Target, a methylated-DNA--[protein]-cysteine S-methyltransferase from unclassified Candidatus Omnitrophota: MSWQRGFTLTLKKREVKKLIKDLSPFEQKVLLKVMEIPLGETRSYKWVANAIGKPGNIRQVARALSKNPYPLIIPCHRVIRSDGNPGGYILGEEAKRFLLDLEKRVKSVIIGECNKRRKNARRIRKENSGTGGKI

Starting binder, a nanobody numbered sequentially along its chain: QVQLVESGGGLVQAGGSLRLSCVVSGSYSNDNLIGWYRQAPGKQRELVAAIFEDGPTYYVDSVKGRFTISKDNAKKTVYLQMNSLKPEDTADYFCNLQNLLVPYAAVWGQGTQVTVSS

Predicted structure:
């Protein structure tokens, strides 16, 4: 059975810029900065405002995130209030809480797989002294 | 590799129904996020609905009560049941998959056209 054809797209910053080009320059800055937040981590709206050089614009940051056209791709769910409350989300607060918990679980699995690969590489290196045998 | 194949689009009268399918090939964990997006001519692509793993479903307000996303794990298929269709639902519909275990592997299907005539 042949492989079904589709396309795989890993979005780079340049490609995200094209996707959001119709948003204001401020909104684009906010969304692009949010792309830098790693999976399983969160930042505050205040952090985002400071990171784009606009420390007084916290409400404007929240407004910009609400206009995110690609919420599963541009991870606006990773921005929460300073008190730890998730805040709003286009799919609702329950979706945001679920997604944040899911990312913590995925991060734990990624860390575990990396440790297994390091252990396996060391064991394979130790085992690379094999000799040919004869009957 | 994960691949997506969409189907089920077509021409339908206002008030009608369509069921879109997104068949996911390849085998990954249940950490996949699958969403339906749509793009009308001259408009930006927008999220419509999402299903997280084997878990809950979520919708944008404009389709709540009319659209239902569901999953058949045995067939590796995600569906979008669209009821009470309106002309403003006319768009290309795209399935998107993010595999959270492979964070750079966001996959799109090729899209399926839905046209709702009045």

The site is largely hydrophobic. The binder's CDR loops cover a target helix bearing A95, F98, L99, L102 and V106, while its framework meets the target loop from Y70 to I73. CDR3 also reaches target T8 to T10.

All structures and outcomes here come from computation, not experiment. Each mutant is built on the best design so far, called the reference, and compared with it. Residues belong to the binder unless marked as the target's.

## Mutant 1

L101F enlarges a CDR3 leucine that grazes target V106 and I110. It would seem to leave predicted affinity lower. The ring settles against target V106 and V109, so the contacts alone do not explain the loss.

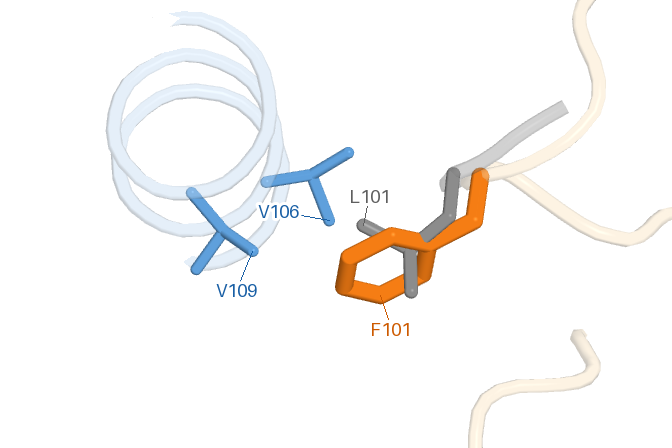
L101F beside target V106 and V109, with the old side chain gray, the new one orange and target residues blue. Throughout, dashed lines are the polar contacts of just the one model drawn; the description keeps to bonds found in a majority of the models.

## Mutant 2

In F52Y+P56G+Y59K+Y104K, the original CDR2 residues touch target L72, L91, A95 and F98, and Y104 in CDR3 touches target T10. With these changes, predicted affinity falls sharply. No reliable pose emerges. Added polarity beside a hydrophobic patch may contribute, but no change is isolated.

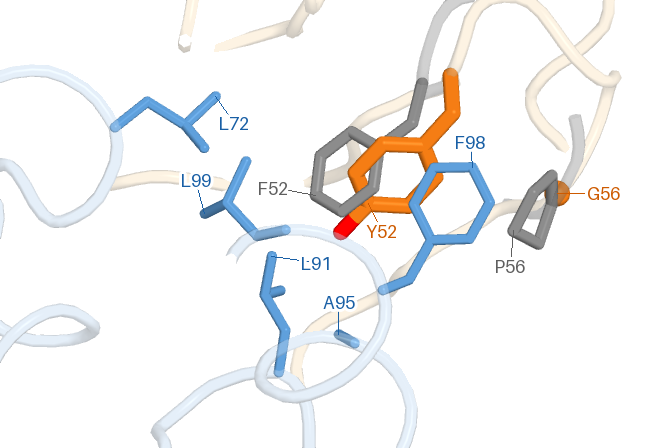
F52Y and P56G laid onto the reference pose, near target L72, A95 and F98.

## Mutant 3

E53D+Y58E+N96Q+V107S alters CDR2 and CDR3. E53 forms a salt bridge with target R105, Y58 lies against target L91, E94 and A95, and N96 and V107 meet target I73 and T8, respectively. The set greatly weakens predicted binding. The pose is uncertain, though repulsion between E58 and target E94 is one possible cause.

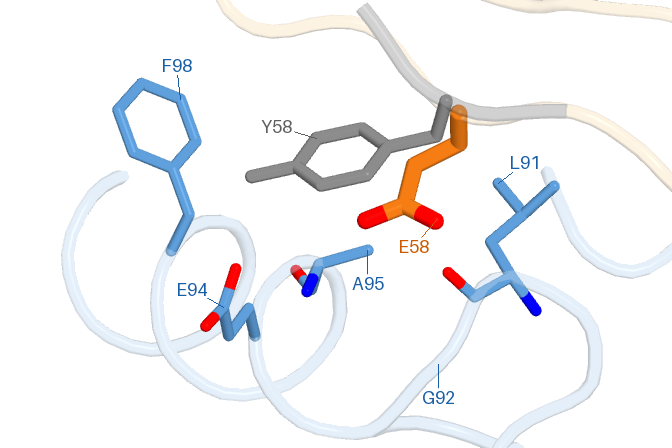
Y58E laid onto the reference pose, near target L91, E94 and A95.

## Mutant 4

Y58F+V102L+P103G removes the hydroxyl from the ring facing target L91, E94 and A95, and replaces two CDR3 residues without stable contacts. This mutant is predicted to bind more avidly and becomes the reference. F58 keeps those partners, L102 makes no lasting contact, and G103 brushes target T10. A less polar ring or a freer loop could be responsible.

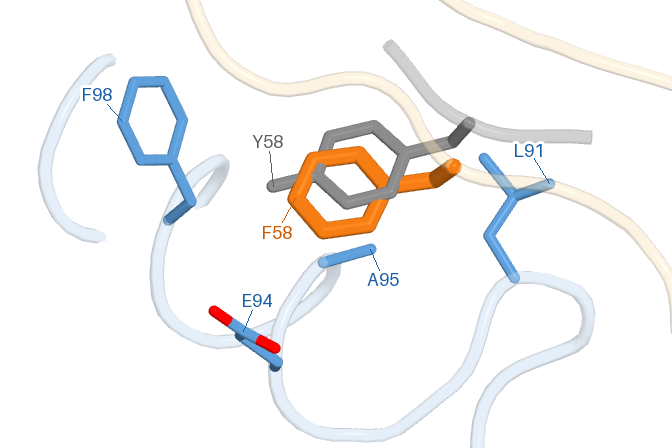
Y58F among target L91, E94, A95 and F98.

## Mutant 5

P56L+Q98N+Y104F changes a CDR2 proline resting on target F98, a CDR3 glutamine hydrogen-bonded to the backbone of target L72, and a tyrosine grazing target T8. Modelled affinity appears to end up much lower. The first two contacts survive, but the pose moves, separating F52 from target L72 and L100 from target V106. Disturbed packing may explain the drop.

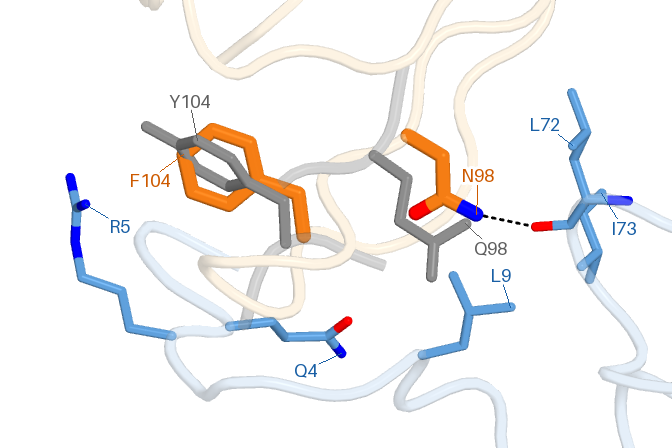
Y104F and Q98N, with target Q4, R5, L9, L72 and I73.

## Mutant 6

L33Y+F58L+Y104R replaces the CDR1 leucine on target L99, the ring on target L91, E94 and A95, and the tyrosine near target T8. Computed affinity falls steeply. There is no dependable pose to interpret, although altering two hydrophobic contacts together plausibly spoils the fit.

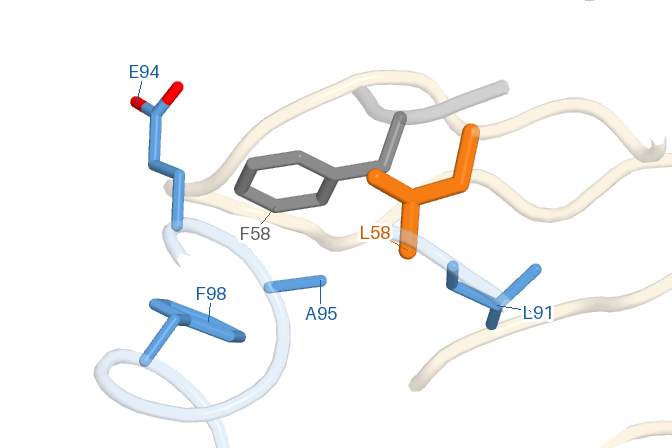
F58L with target L91, E94, A95 and F98.

## Mutant 7

P56L alone replaces the proline against target F98. It greatly weakens predicted binding. Leucine still reaches that residue, but the binder shifts and framework Y37, R45 and L47 lose their packing against target Y70 and P71. Proline's compact, rigid ring probably helps seat the binder, and its loss could suffice to explain mutant 5.

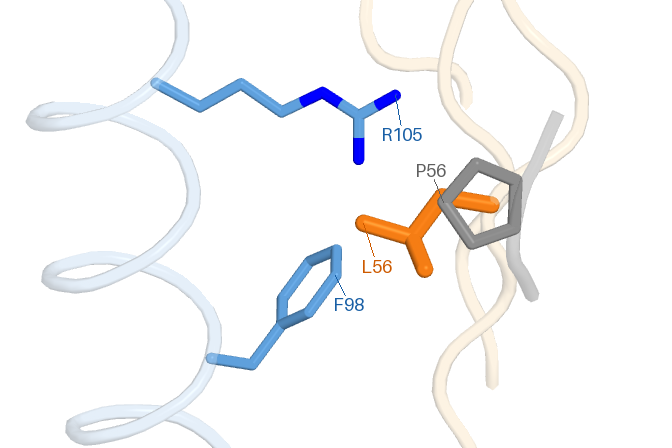
P56L near target F98 and R105, with the old binder laid onto the new pose.

## Mutant 8

In L33M+L100P+G103S+V107I, the old L33 contacts target L99, and L100 in CDR3 nestles among target L39, L102 and V106. G103 and V107 skim target T10 and G6. The mutant is expected to bind less avidly than the reference. I107 gains target T8, but M33 and P100 make only glancing contacts, suggesting a net loss of hydrophobic packing.

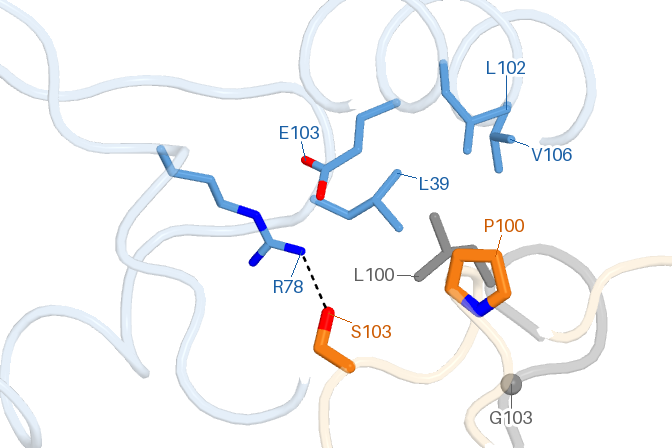
L100P and G103S, with target L39, R78, L102 and V106.

## Mutant 9

E53D+L100K+A106S shortens the salt-bridge partner of target R105, puts a charge beside target L39, L102 and V106, and adds a hydroxyl to the CDR3 alanine on target I73. Predicted affinity comes out lower. In a shifted pose, D53 loses contact, K100 retains only target V106, and S106 scarcely reaches target I73. Any of these losses could matter.

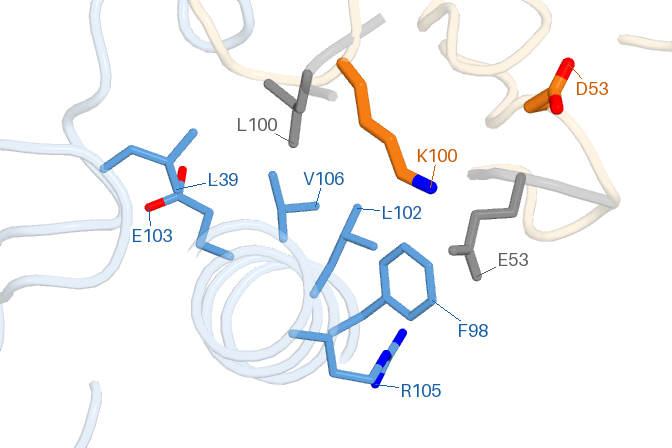
L100K and E53D, with target L39, L102, R105 and V106.

## Mutant 10

L33Y+F52A+G103S enlarges the leucine on target L99, removes the ring covering target L72, A95, F98 and L99, and replaces the glycine near target T10. Modelled affinity drops a long way, and no trustworthy pose results. L33Y also occurs in mutant 6, so its hydroxyl is a suspect, but neither mutant isolates it.

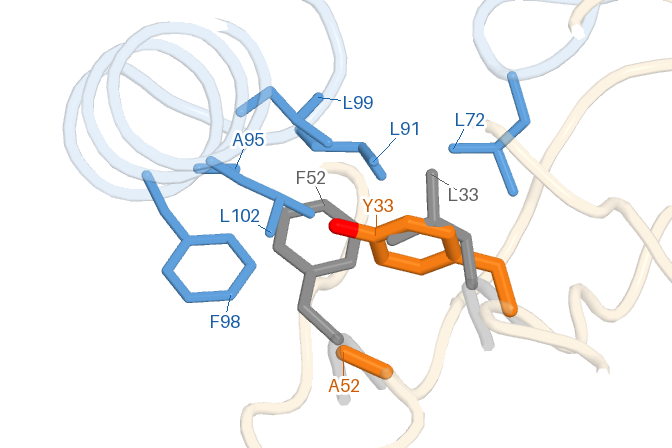
F52A and L33Y, with target L72, A95, F98 and L99.

## Mutant 11

D31F+F52V+Q98N+Y104F makes an unengaged CDR1 aspartate aromatic and shrinks the residue covering target L72, A95, F98 and L99. It also changes the partners of target L72's backbone and target T8. The combination strengthens predicted binding and becomes the reference.

The pose shifts. F31 now lies on target L102 and V106, V52 keeps target F98 and L99, and A50 takes up target L72. N98 preserves the backbone hydrogen bond, framework Q44 gains one to target Y70, and F104 has no stable partner. Since Q98N and Y104F also occur in mutant 5, new hydrophobic coverage by F31 is an attractive explanation, though unproven.

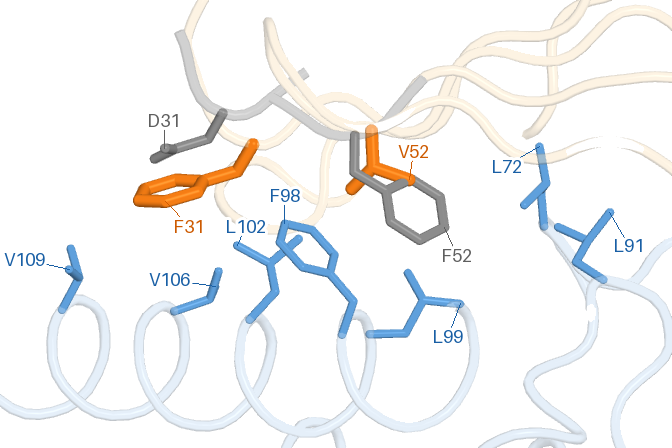
F52V and D31F, with target F98, L99, L102 and V106.

## Mutant 12

F58Y restores the hydroxyl to a ring now touching target L91, E94, A95 and F98. This mutant is predicted to bind less avidly than the reference. Y58 keeps only target L91, the binder moves, and Q44 loses its hydrogen bond to target Y70. The site apparently prefers a nonpolar ring, consistent with mutant 4.

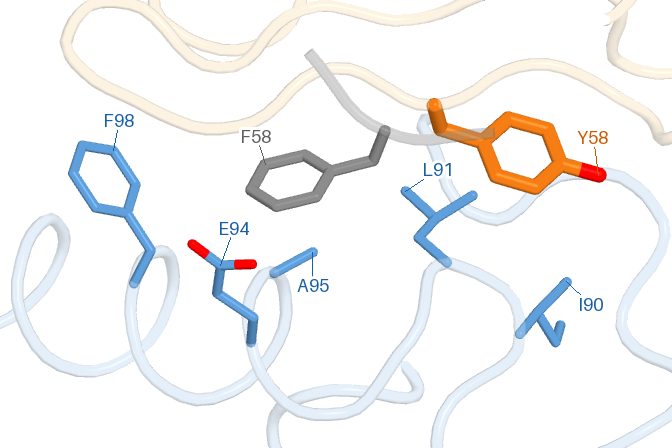
F58Y beside target L91, E94, A95 and F98.

## Mutant 13

A106W greatly enlarges the CDR3 alanine on target I73. It would seem to leave computed affinity higher, and the mutant becomes the reference. Tryptophan keeps that contact and extends to target K12, E15 and V16, while L47 gains a backbone hydrogen bond with target P69. The broad indole probably buries helical surface that alanine cannot reach.

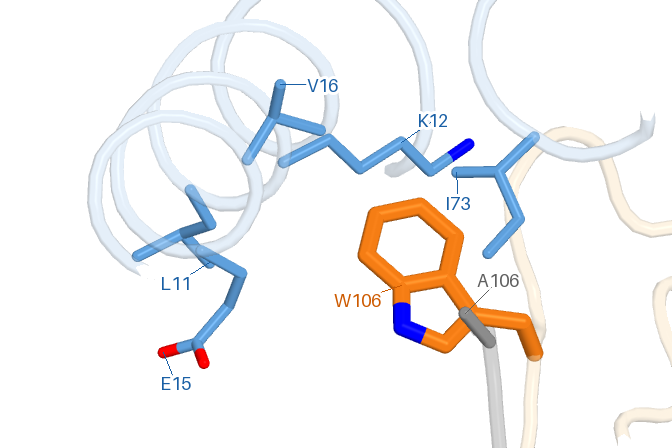
A106W with target K12, E15, V16 and I73.

## Mutant 14

L33S+Y59L+A105Q+W106M replaces that tryptophan, the leucine on target L72 and L99, and two residues grazing target L91 and K12. Predicted affinity falls. M106 reaches target E15, L19 and I73, but S33 only brushes target L72, which also loses packing from L47 and A50. Thinner hydrophobic coverage seems to outweigh new hydrogen bonds elsewhere.

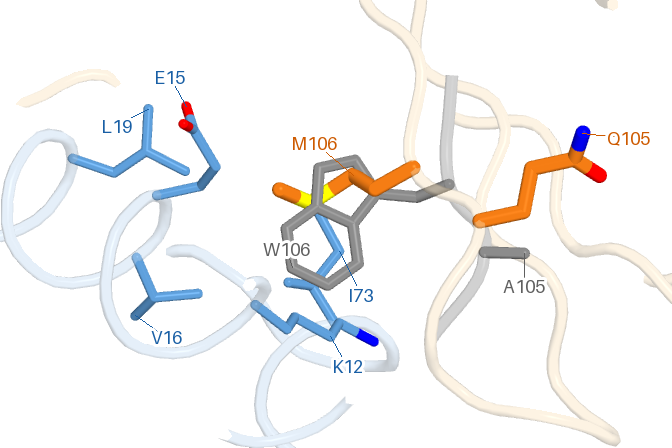
W106M and A105Q, with target K12, E15, L19 and I73.

## Mutant 15

L33I+V52S+P56I+F104L changes three residues that together cover target L72, F98 and L99, plus a ring now resting on target K12. It severely weakens modelled binding. I33 meets target L72 and L102, S52 and I56 retain target F98, and L104 turns to target Q4 and R5. Losing proline may hurt, as in mutant 7, as may placing serine against a nonpolar surface.

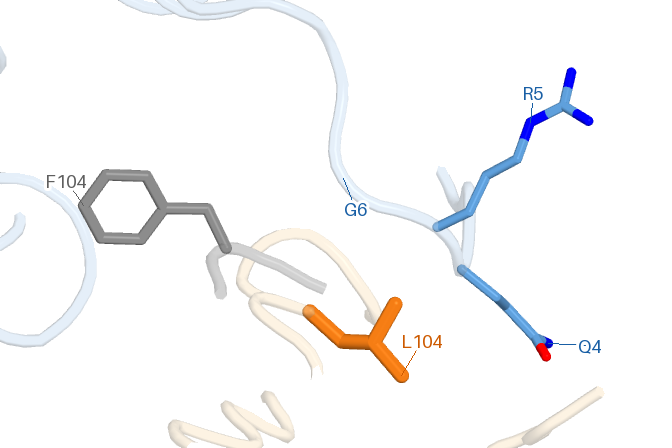
F104L near target Q4, R5 and G6, with the old binder laid onto the new pose.

## Mutant 16

I34L+L100G+F104I alters a CDR1 residue skimming target L72, the leucine among target L39, L102 and V106, and the ring on target K12. The mutant is expected to bind far less avidly than the reference. L34 and I104 touch only lightly, and G100 has no stable contact. L101 moves onto target L39 and L102, apparently without making up for the missing side chain.

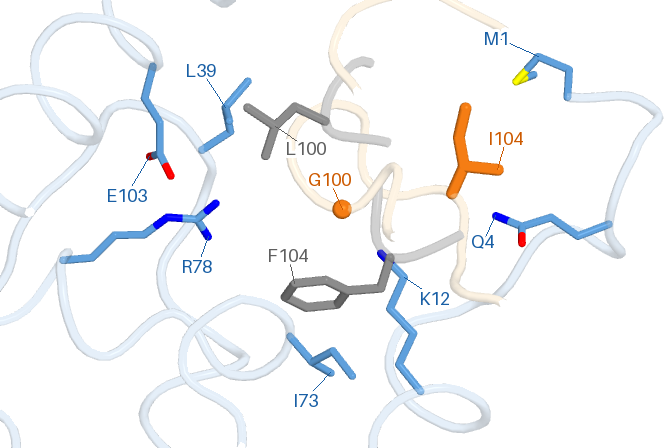
F104I and L100G, with target K12, L39, I73 and E103.

## Mutant 17

L100F puts a ring in place of the leucine touching target L39, L102 and V106. Predicted affinity appears lower. F100 lies against target H77 and E103 instead, and F31 loses target L102. Hydrophobicity alone seems insufficient here: leucine's branched shape probably fits better.

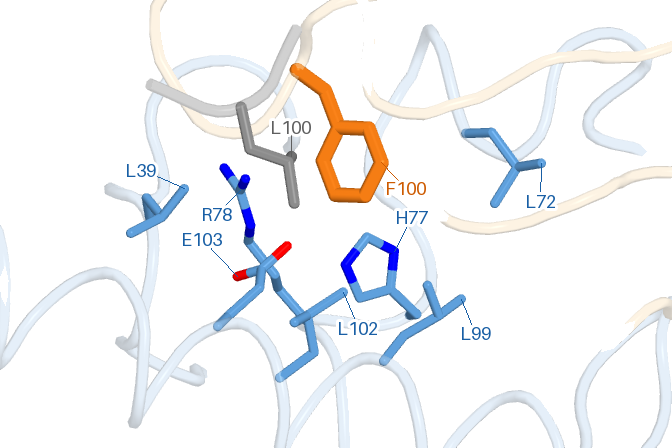
L100F with target L39, H77, L102 and E103.

## Mutant 18

L33W+F58L+N96M+L101M replaces the leucine on target L72 and L99, the ring on target L91, E94, A95 and F98, and CDR3 residues beside target I73 and I110. Computed affinity declines. W33, M96 and M101 all broaden their contacts, but L58 holds only target L91 and A95. The lost ring, or crowding by larger residues, may outweigh those gains.

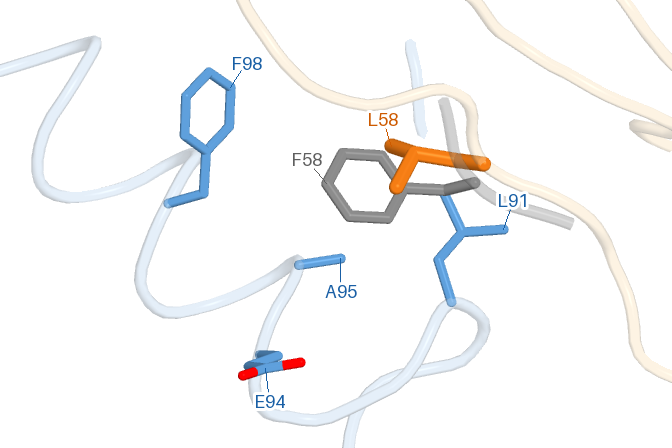
F58L beside target L91, E94, A95 and F98.

## The resulting design

Mutant 13 is the best overall, with predicted binding far stronger than at the start. It carries D31F+F52V+Y58F+Q98N+V102L+P103G+Y104F+A106W.

Its sequence: QVQLVESGGGLVQAGGSLRLSCVVSGSYSNFNLIGWYRQAPGKQRELVAAIVEDGPTFYVDSVKGRFTISKDNAKKTVYLQMNSLKPEDTADYFCNLNNLLLGFAWVWGQGTQVTVSS

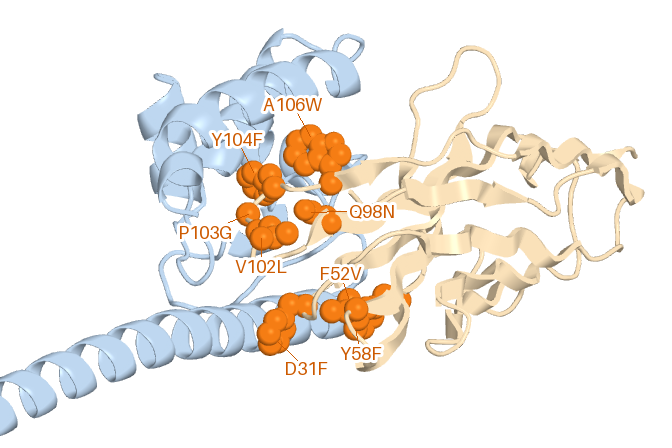
The final complex, with the target pale blue, the binder pale orange and side chains that differ from the start as orange spheres.

The predictions favor well-fitted hydrophobic side chains along the target helix from E94 to V106. Single changes support proline at binder position 56, phenylalanine at 58, and leucine at 100 and 101. They also support tryptophan at 106, spanning target I73 and the target helix around E15. An aromatic F31 and aliphatic L33 and V52 complete the surface, though their evidence comes only from combined changes.

At the target loop from P69 to I73, the favored design keeps framework Y37, R45, L47 and W108 in close contact, with hydrogen bonds from Q44, N98 and the L47 backbone.

The predictions disfavor leucine at 56, a hydroxyl on the ring at 58, and phenylalanine at 100 or 101. Less directly, they argue against polar residues at 33 or 52, losing the ring at 58, and glycine, proline or lysine at 100.